Shaping a minibinder for a Lactobacillus MmcQ family protein

An exposed strand edge poses a double chemical problem: its backbone needs hydrogen-bond partners, while the hydrophobic side chains beside it need shelter from water. This site on an MmcQ family protein from Lactobacillus has such an edge, bordered by charged residues, and a 79-residue minibinder meets it with a strand, helices and loops. All structures and changes in binding here are computed, not measured.

Target sequence: MVMTIILEVPLKSDNFLAKIRIPSAGKVSGNVYDLDTGEEYLLLRVESNTGSFSAVVKAEYRAILQDIAGKCFVKAQADRIKDGIKTRYGDEPDFPFKKFPDYAVFRNPQNRKWYGLLMAVLLGKLTGDEKDQQEAAVLNLKLAEGKMPALLKKADFFPAYHMNKQNWLSVLLNNDLPDEEVLAMLDESRAFTERKK

Starting binder: GRYIQNDQSVRDNASKKEAEEAIDKIEEQGEELKKELKKKYPIKSIEVEVFGNGKKNAKLYKKRAKKFEKKVKKKFLGN

In silico complex, binder last:
Amino acid sequence: MVMTIILEVPLKSDNFLAKIRIPSAGKVSGNVYDLDTGEEYLLLRVESNTGSFSAVVKAEYRAILQDIAGKCFVKAQADRIKDGIKTRYGDEPDFPFKKFPDYAVFRNPQNRKWYGLLMAVLLGKLTGDEKDQQEAAVLNLKLAEGKMPALLKKADFFPAYHMNKQNWLSVLLNNDLPDEEVLAMLDESRAFTERKK
Amino acid sequence: GRYIQNDQSVRDNASKKEAEEAIDKIEEQGEELKKELKKKYPIKSIEVEVFGNGKKNAKLYKKRAKKFEKKVKKKFLGN
């Protein structure tokens, strides 16, 4: 569930209204409406057709949107988890994927075995809802044998994305799990790289 | 880094008490944001919507969203 505040802000340019959506989770977005027609000001979407008047409206809208977005920025859970890994273990991520430069791999520094993979993926790829184009932060973790069935019944856990599904699980980083719970799971995943029991 | 704005959501399967506590946090963040925006922008209207697929606590979410909307409208648009 996401609670969204929707604001209507008149622009200084007469006859235009910005409708801005500020979700409790996700990106700030919006549209501009022409009050004379009651319809969306579509020239905002077309970069090649920007006239001098359209440029003024676009600039005013962008400035408002950027200002609101700047006031709403929080460090994403994915970034807090990366910070937590550094604080907890002293580990730095590797970025081995040229096509996905932001995909972070966390390795045991002694043997280079992976214990975490942090990705941005389309949420529909995990849920099977092809209509869902929302990007989501996903963390792959190693599991103890036998924990998989119970966790896969929970809403934020999925079969491993891009890894073997026998030893790895995908965890959605959407604040549903507290950071300390995710870090506790990382403790276990990292411990698997240290033991031969 | 990744570009993420607000980062608060309520679990679809949360208990009623857990859902209420999470909504309280969202409302607190909304009040802080309101203070910053009220002094800078002329705001014509405010609405609050609930978005999500969860059925558990759906009535609670809608009731709390409407209550928060009324509160924010009074403080934001009423002087």
């Amino acid at each position: 569930m996401v609670m969204t505040i929707i604001l209507e802000v008149p622009l200084k340019s007469d006859n235009f209204l910005a409708k801005i959506r500020i979700p409790s989770a996700g990106k700030v977005s919006g549209n501009v409406y022409d009050l004379d027609t009651g319809e969306e000001y579509l020239l905002l979407r077309v970069e090649s057709n920007t006239g001098s008047f359209s440029a003024v409206v676009k600039a005013e809208y962008r400035a408002i949107l950027q200002d609101i977005a700047g006031k709403c920025f929080v460090k994403a859970q994915a970034d807090r988890i990366k910070d937590g890994i550094k604080t907890r273990y002293g580990d730095e991520p590797d970025f081995p994927f040229k096509k996905f430069p932001d995909y972070a791999v966390f390795r045991n520094p002694q043997n280079r075995k992976w214990y975490g993979l942090l990705m941005a993926v389309l949420l529909g790829k995990l849920t099977g809802d092809e209509k869902d184009q929302q990007e989501a932060a996903v963390l792959n973790l190693k599991l103890a044998e036998g924990k998989m069935p119970a966790l896969l019944k929970k809403a934020d856990f999925f079969p491993a994305y891009h890894m073997n599904k026998q030893n790895w699980l995908s965890v959605l980083l959407n604040n549903d799990l507290p950071d300390e719970e995710v870090l506790a799971m990382l403790d276990e995943s990292r411990a698997f790289t240290e033991r031969k029991k | 880094g990744r570009y993420i704005q607000n980062d608060q959501s309520v679990r679809d399967n949360a208990s009623k008490k857990e859902a209420e506590e999470a909504i309280d946090k969202i409302e607190e963040q909304g009040e802080e944001l309101k203070k910053e925006l009220k002094k800078k922008y002329p705001i014509k209207s405010i609405e609050v919507e609930v978005f999500g697929n969860g059925k558990k606590n759906a009535k609670l979410y809608k009731k709390r969203a409407k209550k928060f909307e009324k509160k924010v409208k009074k403080k934001f648009l009423g002087n």

Each variant is made from, and compared with, the parent, meaning the best design so far. Replacements are always in the binder.

Q: Does Val10Trp/Ala65Phe compromise binding?

A: Yes, predicted binding is severely compromised. The binder's loop residue Val10 rests against target Met1 and pairs with its backbone, while Ala65, in the second helix, grazes target Met3. Large rings may not fit here, but the variant cannot be placed reliably on the target, and neither replacement can be blamed alone.

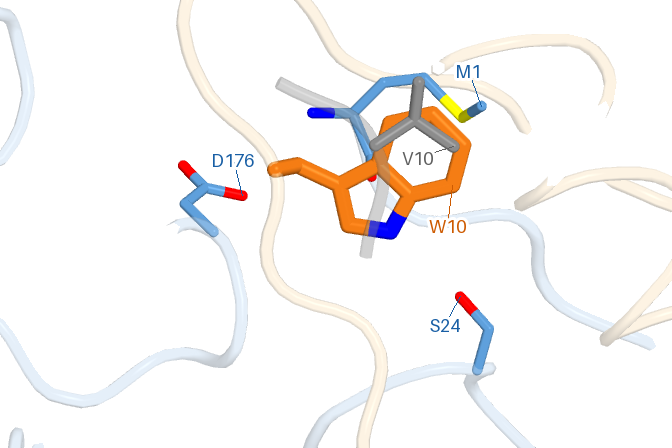
Val10Trp near target Met1, Ser24 and Asp176, with the old side chain gray, the new one orange and target residues blue. Here and below, any dashes link polar atoms that lie close in one sampled model; some don't hold up in repeat predictions, and the text doesn't count them.

Q: Is the Asp7Glu/Phe51Asp variant a stronger binder than the parent?

A: No, it is predicted to be weaker. Binder Asp7 forms a salt bridge from its loop to target Arg80, and binder Phe51, on the strand, pairs with the backbone of target Val2. Glutamate keeps the charge, but its extra length may disturb the loop. With no dependable model of the complex, the cause stays uncertain.

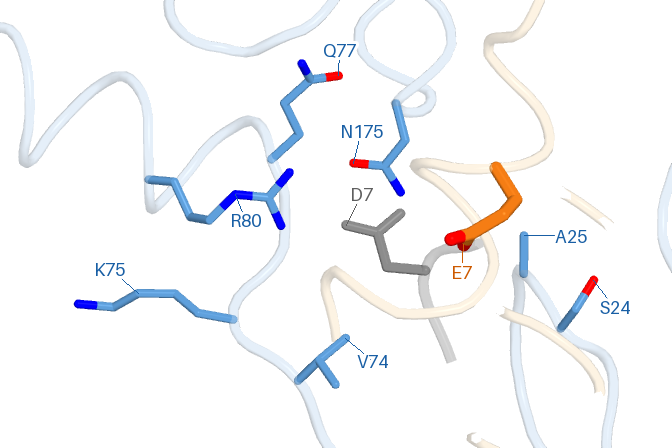
Asp7Glu near target Ser24, Arg80 and Asn175.

Q: Is this binder improved by Lys40Ile/Pro42Ile?

A: It appears not; modelled binding worsens greatly. Binder Lys40, in the first helix, forms a salt bridge with target Asp67, and Pro42 in the following loop brushes target Pro10. Isoleucine offers neither lysine's charge nor proline's rigid backbone. Either loss could matter, though the variant's placement is too uncertain to tell.

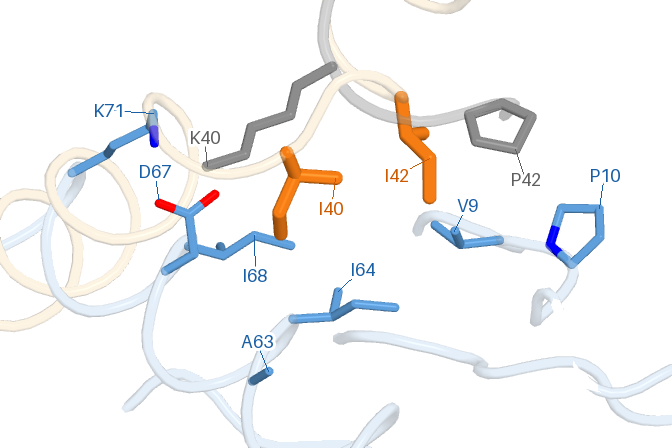
Lys40Ile/Pro42Ile near target Pro10, Asp67 and Lys71.

Q: Does Gly52Thr compromise binding?

A: It doesn't; it greatly strengthens predicted binding. In the loop just past the binder's strand, glycine scarcely reaches target Met1, whereas threonine packs against it. Binder Pro42 also settles onto target Pro10. The added side chain plausibly helps cover the methionine and restrains a flexible backbone. This variant becomes the parent.

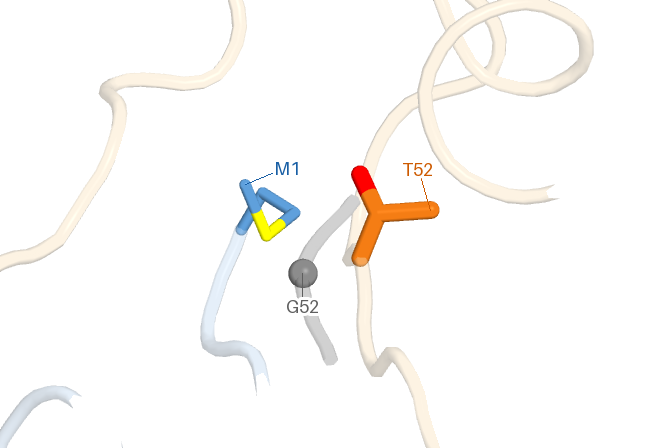
Gly52Thr near target Met1.

Q: Is the Ser9Ala/Tyr61Gln variant a stronger binder than the parent?

A: No, it is computed to be far weaker, with no reliable bound arrangement. The binder's loop residue Ser9 only skims the target, but Tyr61, in its second helix, lies against target Met1. Aromatic rings suit methionine's polarizable sulfur, so losing the ring is the likelier cause, though the replacements are not separated.

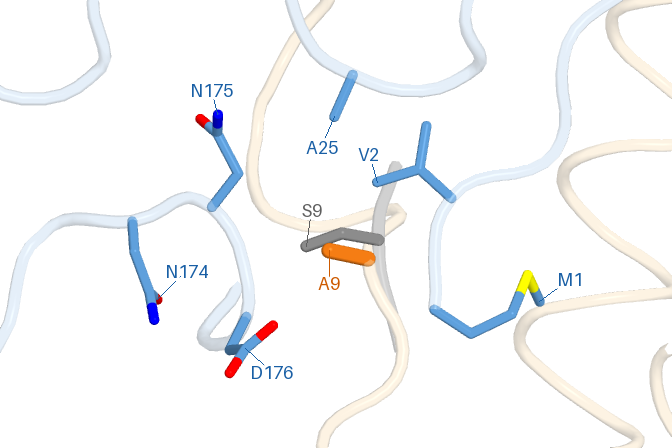
Ser9Ala near target Met1, Val2 and Ala25.

Q: Is this binder improved by Arg11His/Asn13Trp?

A: It appears not; predicted binding falls sharply. Neither original loop residue has a lasting target contact, and both new rings merely graze target Met1. Elsewhere, binder Phe68 gains contact with target Met3, and binder Gln5 leaves target Phe73. These small shifts do not explain so large a loss.

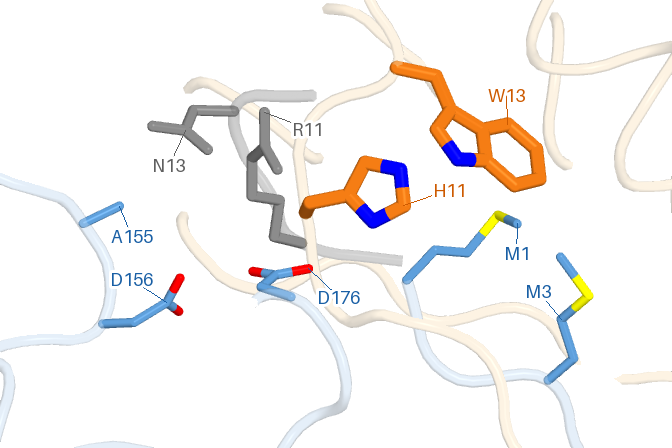
Arg11His/Asn13Trp near target Met1 and Asp176.

Q: Tell me if Gln5Leu/Ser45Asp compromises binding.

A: No, predicted binding is intact. The binder's loop position 5 trades target Phe73 for Pro23. On the binder's strand, Asp45 keeps the backbone pairing with target Glu8 but loses serine's hydrogen bond to it, and both Asp45 and Glu47 now put negative charge near that glutamate. Surrounding water may soften the repulsion. As with any tie, the parent stays.

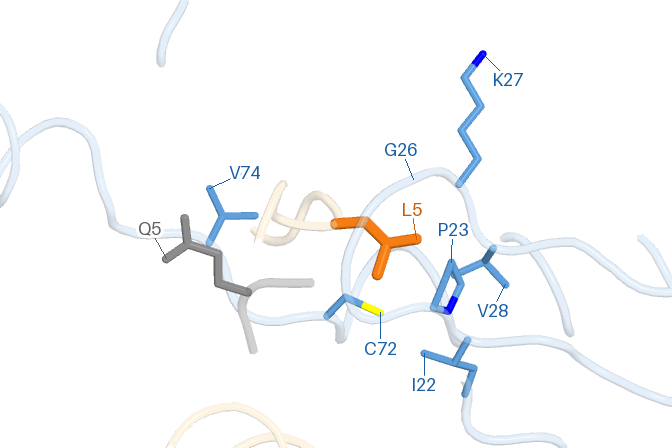
Gln5Leu near target Pro23, Cys72 and Val74.

Q: Is the Glu36Phe/Ile46Arg variant a stronger binder than the parent?

A: No, it is predicted to be much weaker. Binder Glu36, in the first helix, leans on target Lys71, and binder Ile46, on the strand, packs against target Leu7. Burying arginine's charge in a hydrophobic seam is probably costly, but the variant has no trustworthy bound structure, and Glu36Phe may contribute.

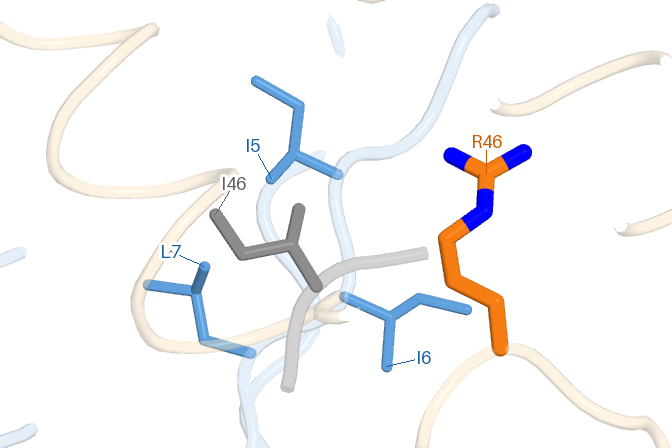
Ile46Arg near target Ile5, Ile6 and Leu7.

Q: Is this binder improved by Lys34Leu/Asn53Lys?

A: It appears so; computed binding is stronger. Lys34, in the binder's first helix, has no stable target contact, whereas leucine there nestles against target Ile5 and Leu7. The binder's loop position 53 stays unengaged, and its Gln5 loses contact with target Phe73. The new hydrophobic packing is a plausible explanation, although it is not tested alone. Both replacements join Gly52Thr in the parent.

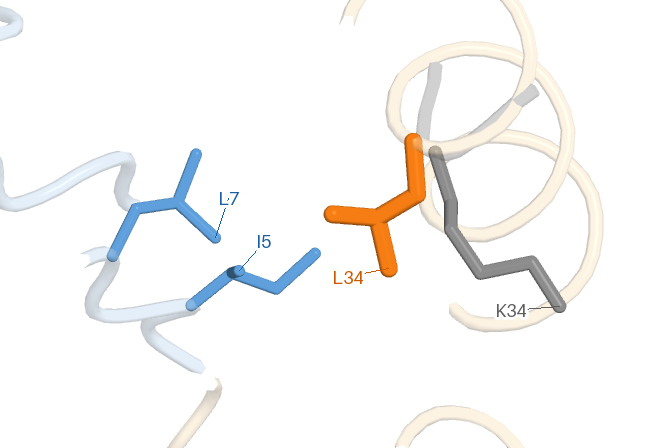
Lys34Leu near target Ile5 and Leu7.

Q: Does Ser9Leu/Val48Ile compromise binding?

A: No, modelled binding holds level. Binder position 9 remains peripheral. On the strand, isoleucine keeps valine's contact with target Met3 and also reaches target Ile5, but binder Phe68 loses its own contact with Ile5. The packing may simply be redistributed.

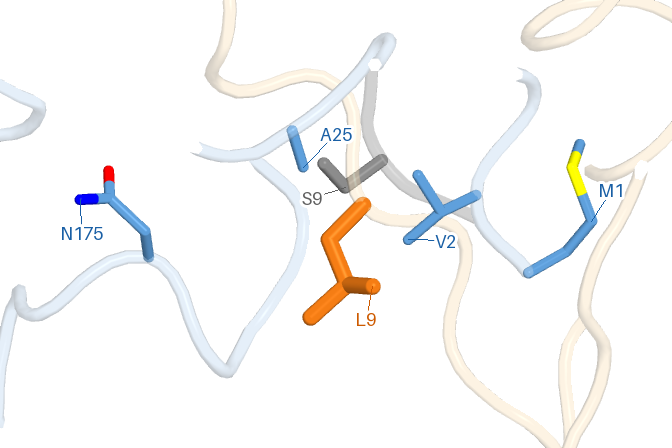
Ser9Leu near target Met1, Val2 and Ala25.

Q: Is the Tyr3Ile variant a stronger binder than the parent?

A: No, the two are predicted to be equivalent. Tyrosine, in the binder's opening loop, only brushes target Phe73, while isoleucine packs against it. Contact from a presumably mobile segment may be worth little.

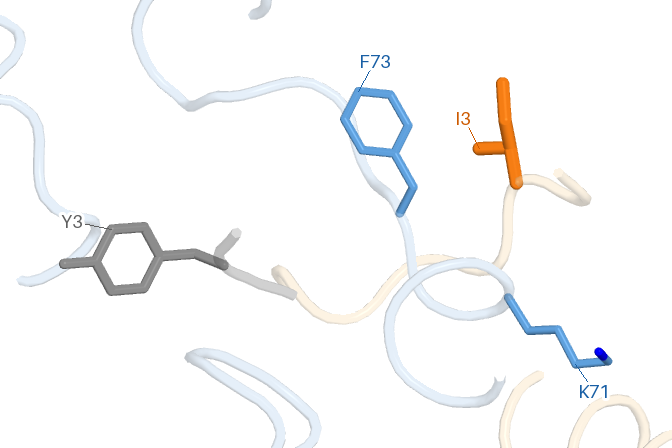
Tyr3Ile near target Lys71 and Phe73.

Q: Is this binder improved by Glu47Leu?

A: It appears not; predicted binding hardly changes. Either residue pairs with target Ile6 through the strand backbone, which likely explains the tolerance. Binder Ser45 loses its side-chain hydrogen bond to target Glu8 at no evident cost.

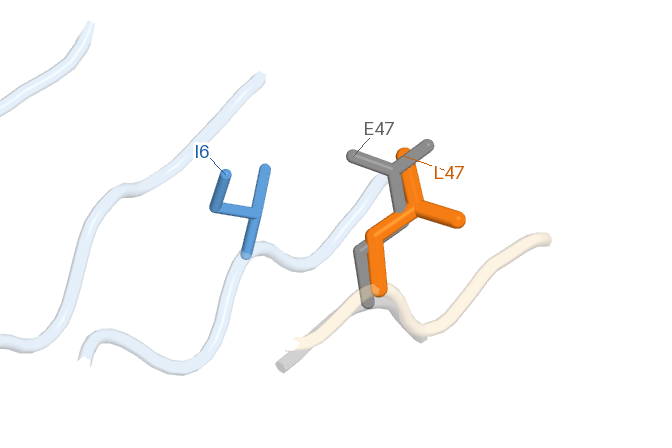
Glu47Leu near target Ile6.

Q: Tell me if Lys25Phe/Phe51Asp compromises binding.

A: No, computed binding is preserved. The binder's helical position 25 engages the target in neither form. Binder Asp51 exchanges backbone pairing for a side-chain hydrogen bond to the backbone of target Val2. It and binder Lys55 now touch target Met1, perhaps compensating as Thr52 withdraws. This points toward Asp7Glu in the earlier Asp7Glu/Phe51Asp loss, though the parent differs.

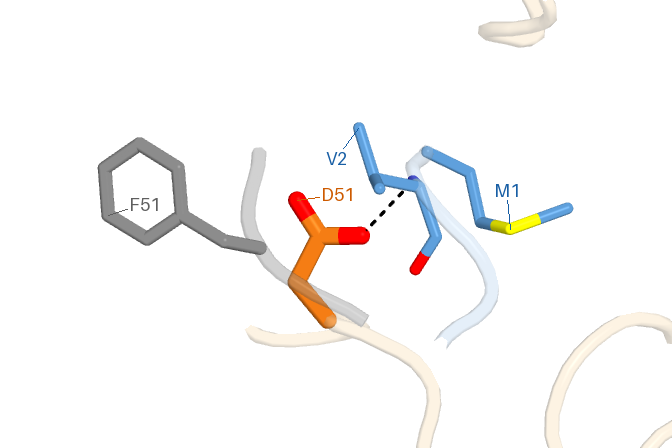
Phe51Asp near target Met1 and Val2.

Q: Is the Ile4Val/Val48Ile variant a stronger binder than the parent?

A: No, it is expected to bind about equally. Shortening the binder's loop residue 4 loosens its contact with target Cys72. Binder Ile48 again reaches target Ile5 as binder Phe68 lets go, consistent with an even trade.

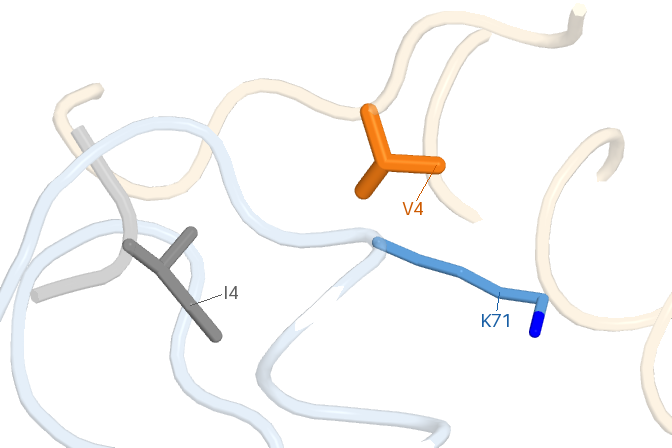
Ile4Val near target Lys71.

Q: Is this binder improved by Asn6Met/Glu27Lys?

A: It appears not; the prediction is much the same. In the binder's opening loop, asparagine grazes target Ser24, while methionine packs against target Ile22, Pro23 and Cys72 and pairs with the backbone of Ala25. In its first helix, lysine meets target Met3 more closely than glutamate does. The contacts do not explain why no gain follows.

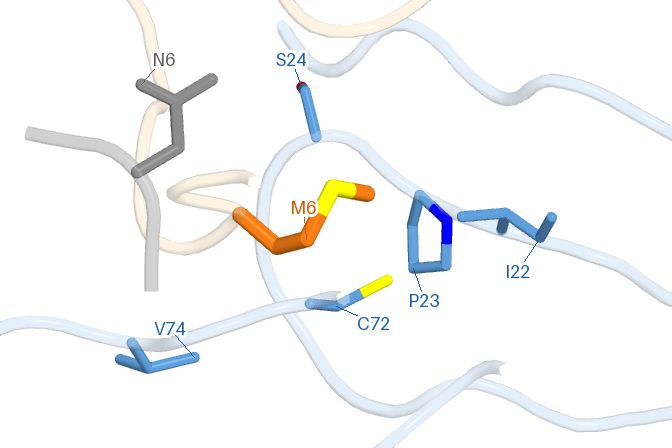
Asn6Met near target Ile22, Pro23 and Cys72.

Q: Does Tyr3Ala/Glu49Asp compromise binding?

A: No, binding is predicted to hold. Binder position 3 touches the target only lightly either way. On the binder's strand, the shorter Asp49 gives up glutamate's salt bridge with target Arg21 and its packing against target Ile6, but keeps the backbone pairing with target Thr4. Those side-chain contacts seem dispensable.

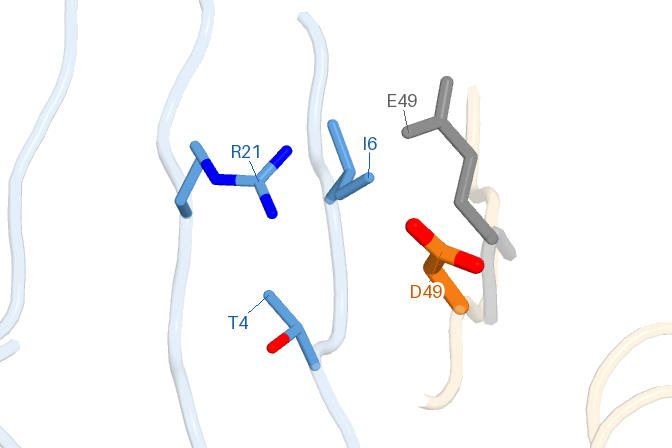
Glu49Asp near target Thr4, Ile6 and Arg21.

Q: Is the Thr52Val variant a stronger binder than the parent?

A: No, modelled binding is equivalent. Valine has threonine's branched shape without the hydroxyl, and touches target Met1 more lightly. The advantage over glycine may therefore owe more to shape or backbone restraint than to polarity or close packing.

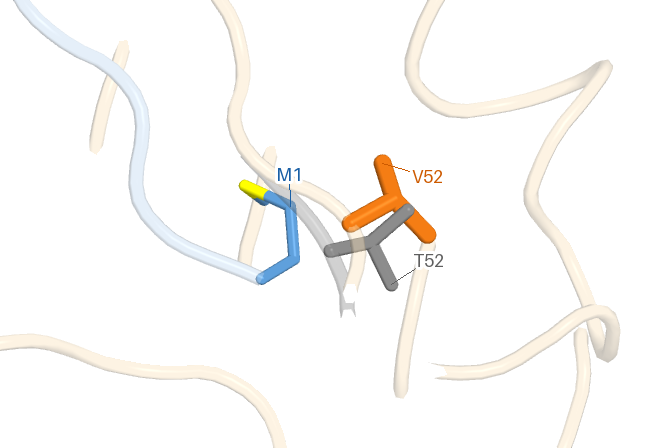
Thr52Val near target Met1.

Q: Is this binder improved by Ile4Tyr/Phe51Glu?

A: It appears not; predicted binding stays about level. Binder Tyr4 keeps the contact with target Cys72, spreads over target Ile22, Pro23 and Ser24, and hydrogen-bonds to that serine's backbone. Binder Glu51 retains backbone pairing with target Val2. Again, extra contact from the opening loop seems to add little.

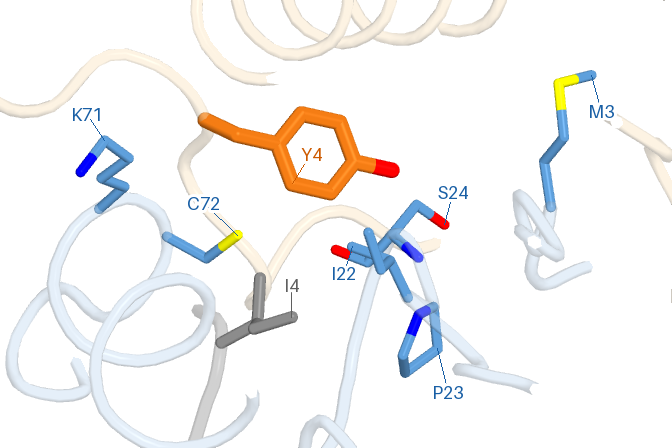
Ile4Tyr near target Ile22, Pro23, Ser24 and Cys72.

The best design overall carries Lys34Leu/Gly52Thr/Asn53Lys and is predicted to bind far better than the start.

Its sequence: GRYIQNDQSVRDNASKKEAEEAIDKIEEQGEELLKELKKKYPIKSIEVEVFTKGKKNAKLYKKRAKKFEKKVKKKFLGN

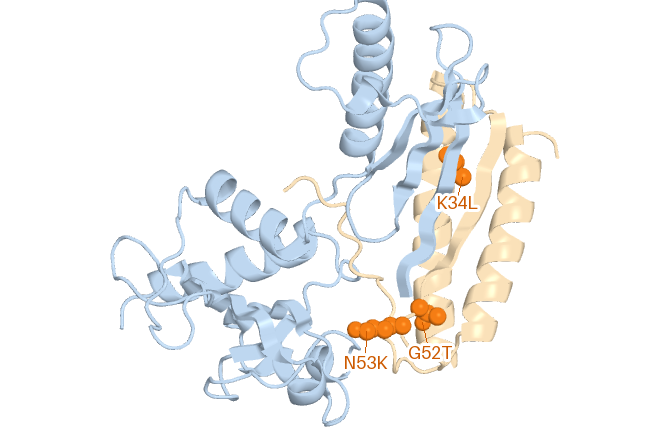
The whole final complex, with the target pale blue, the binder pale orange and the side chains that differ from the start as orange spheres.

The predictions favor a binder whose strand, from positions 44 to 51, pairs with the backbone of target Val2, Thr4, Ile6 and Glu8, with hydrophobic packing alongside. Binder Leu34, Ile46, Val48 and Phe68 cover target Met3, Ile5 and Leu7, while binder Val10, Val50 and Tyr61 surround target Met1. Beside that methionine, binder position 52 does much better with a small branched side chain, threonine or valine, than with glycine. Against the target's helix, binder Leu33 and Leu37 supply nonpolar surface, and binder Lys40 and Tyr41 offer a positive charge and a hydrogen bond to target Asp67.

The predictions tolerate the replacements tried at binder strand positions 45, 47, 48 and 49, and at 51 in the best design, and show no reward for added contacts at positions 3 to 6. The cautions come from paired replacements, so individual blame is inferred: avoid bulky rings at binder positions 10 and 65 or 11 and 13, a charge at 46, loss of the ring at 61, lengthening Asp7, and removing Lys40 together with Pro42.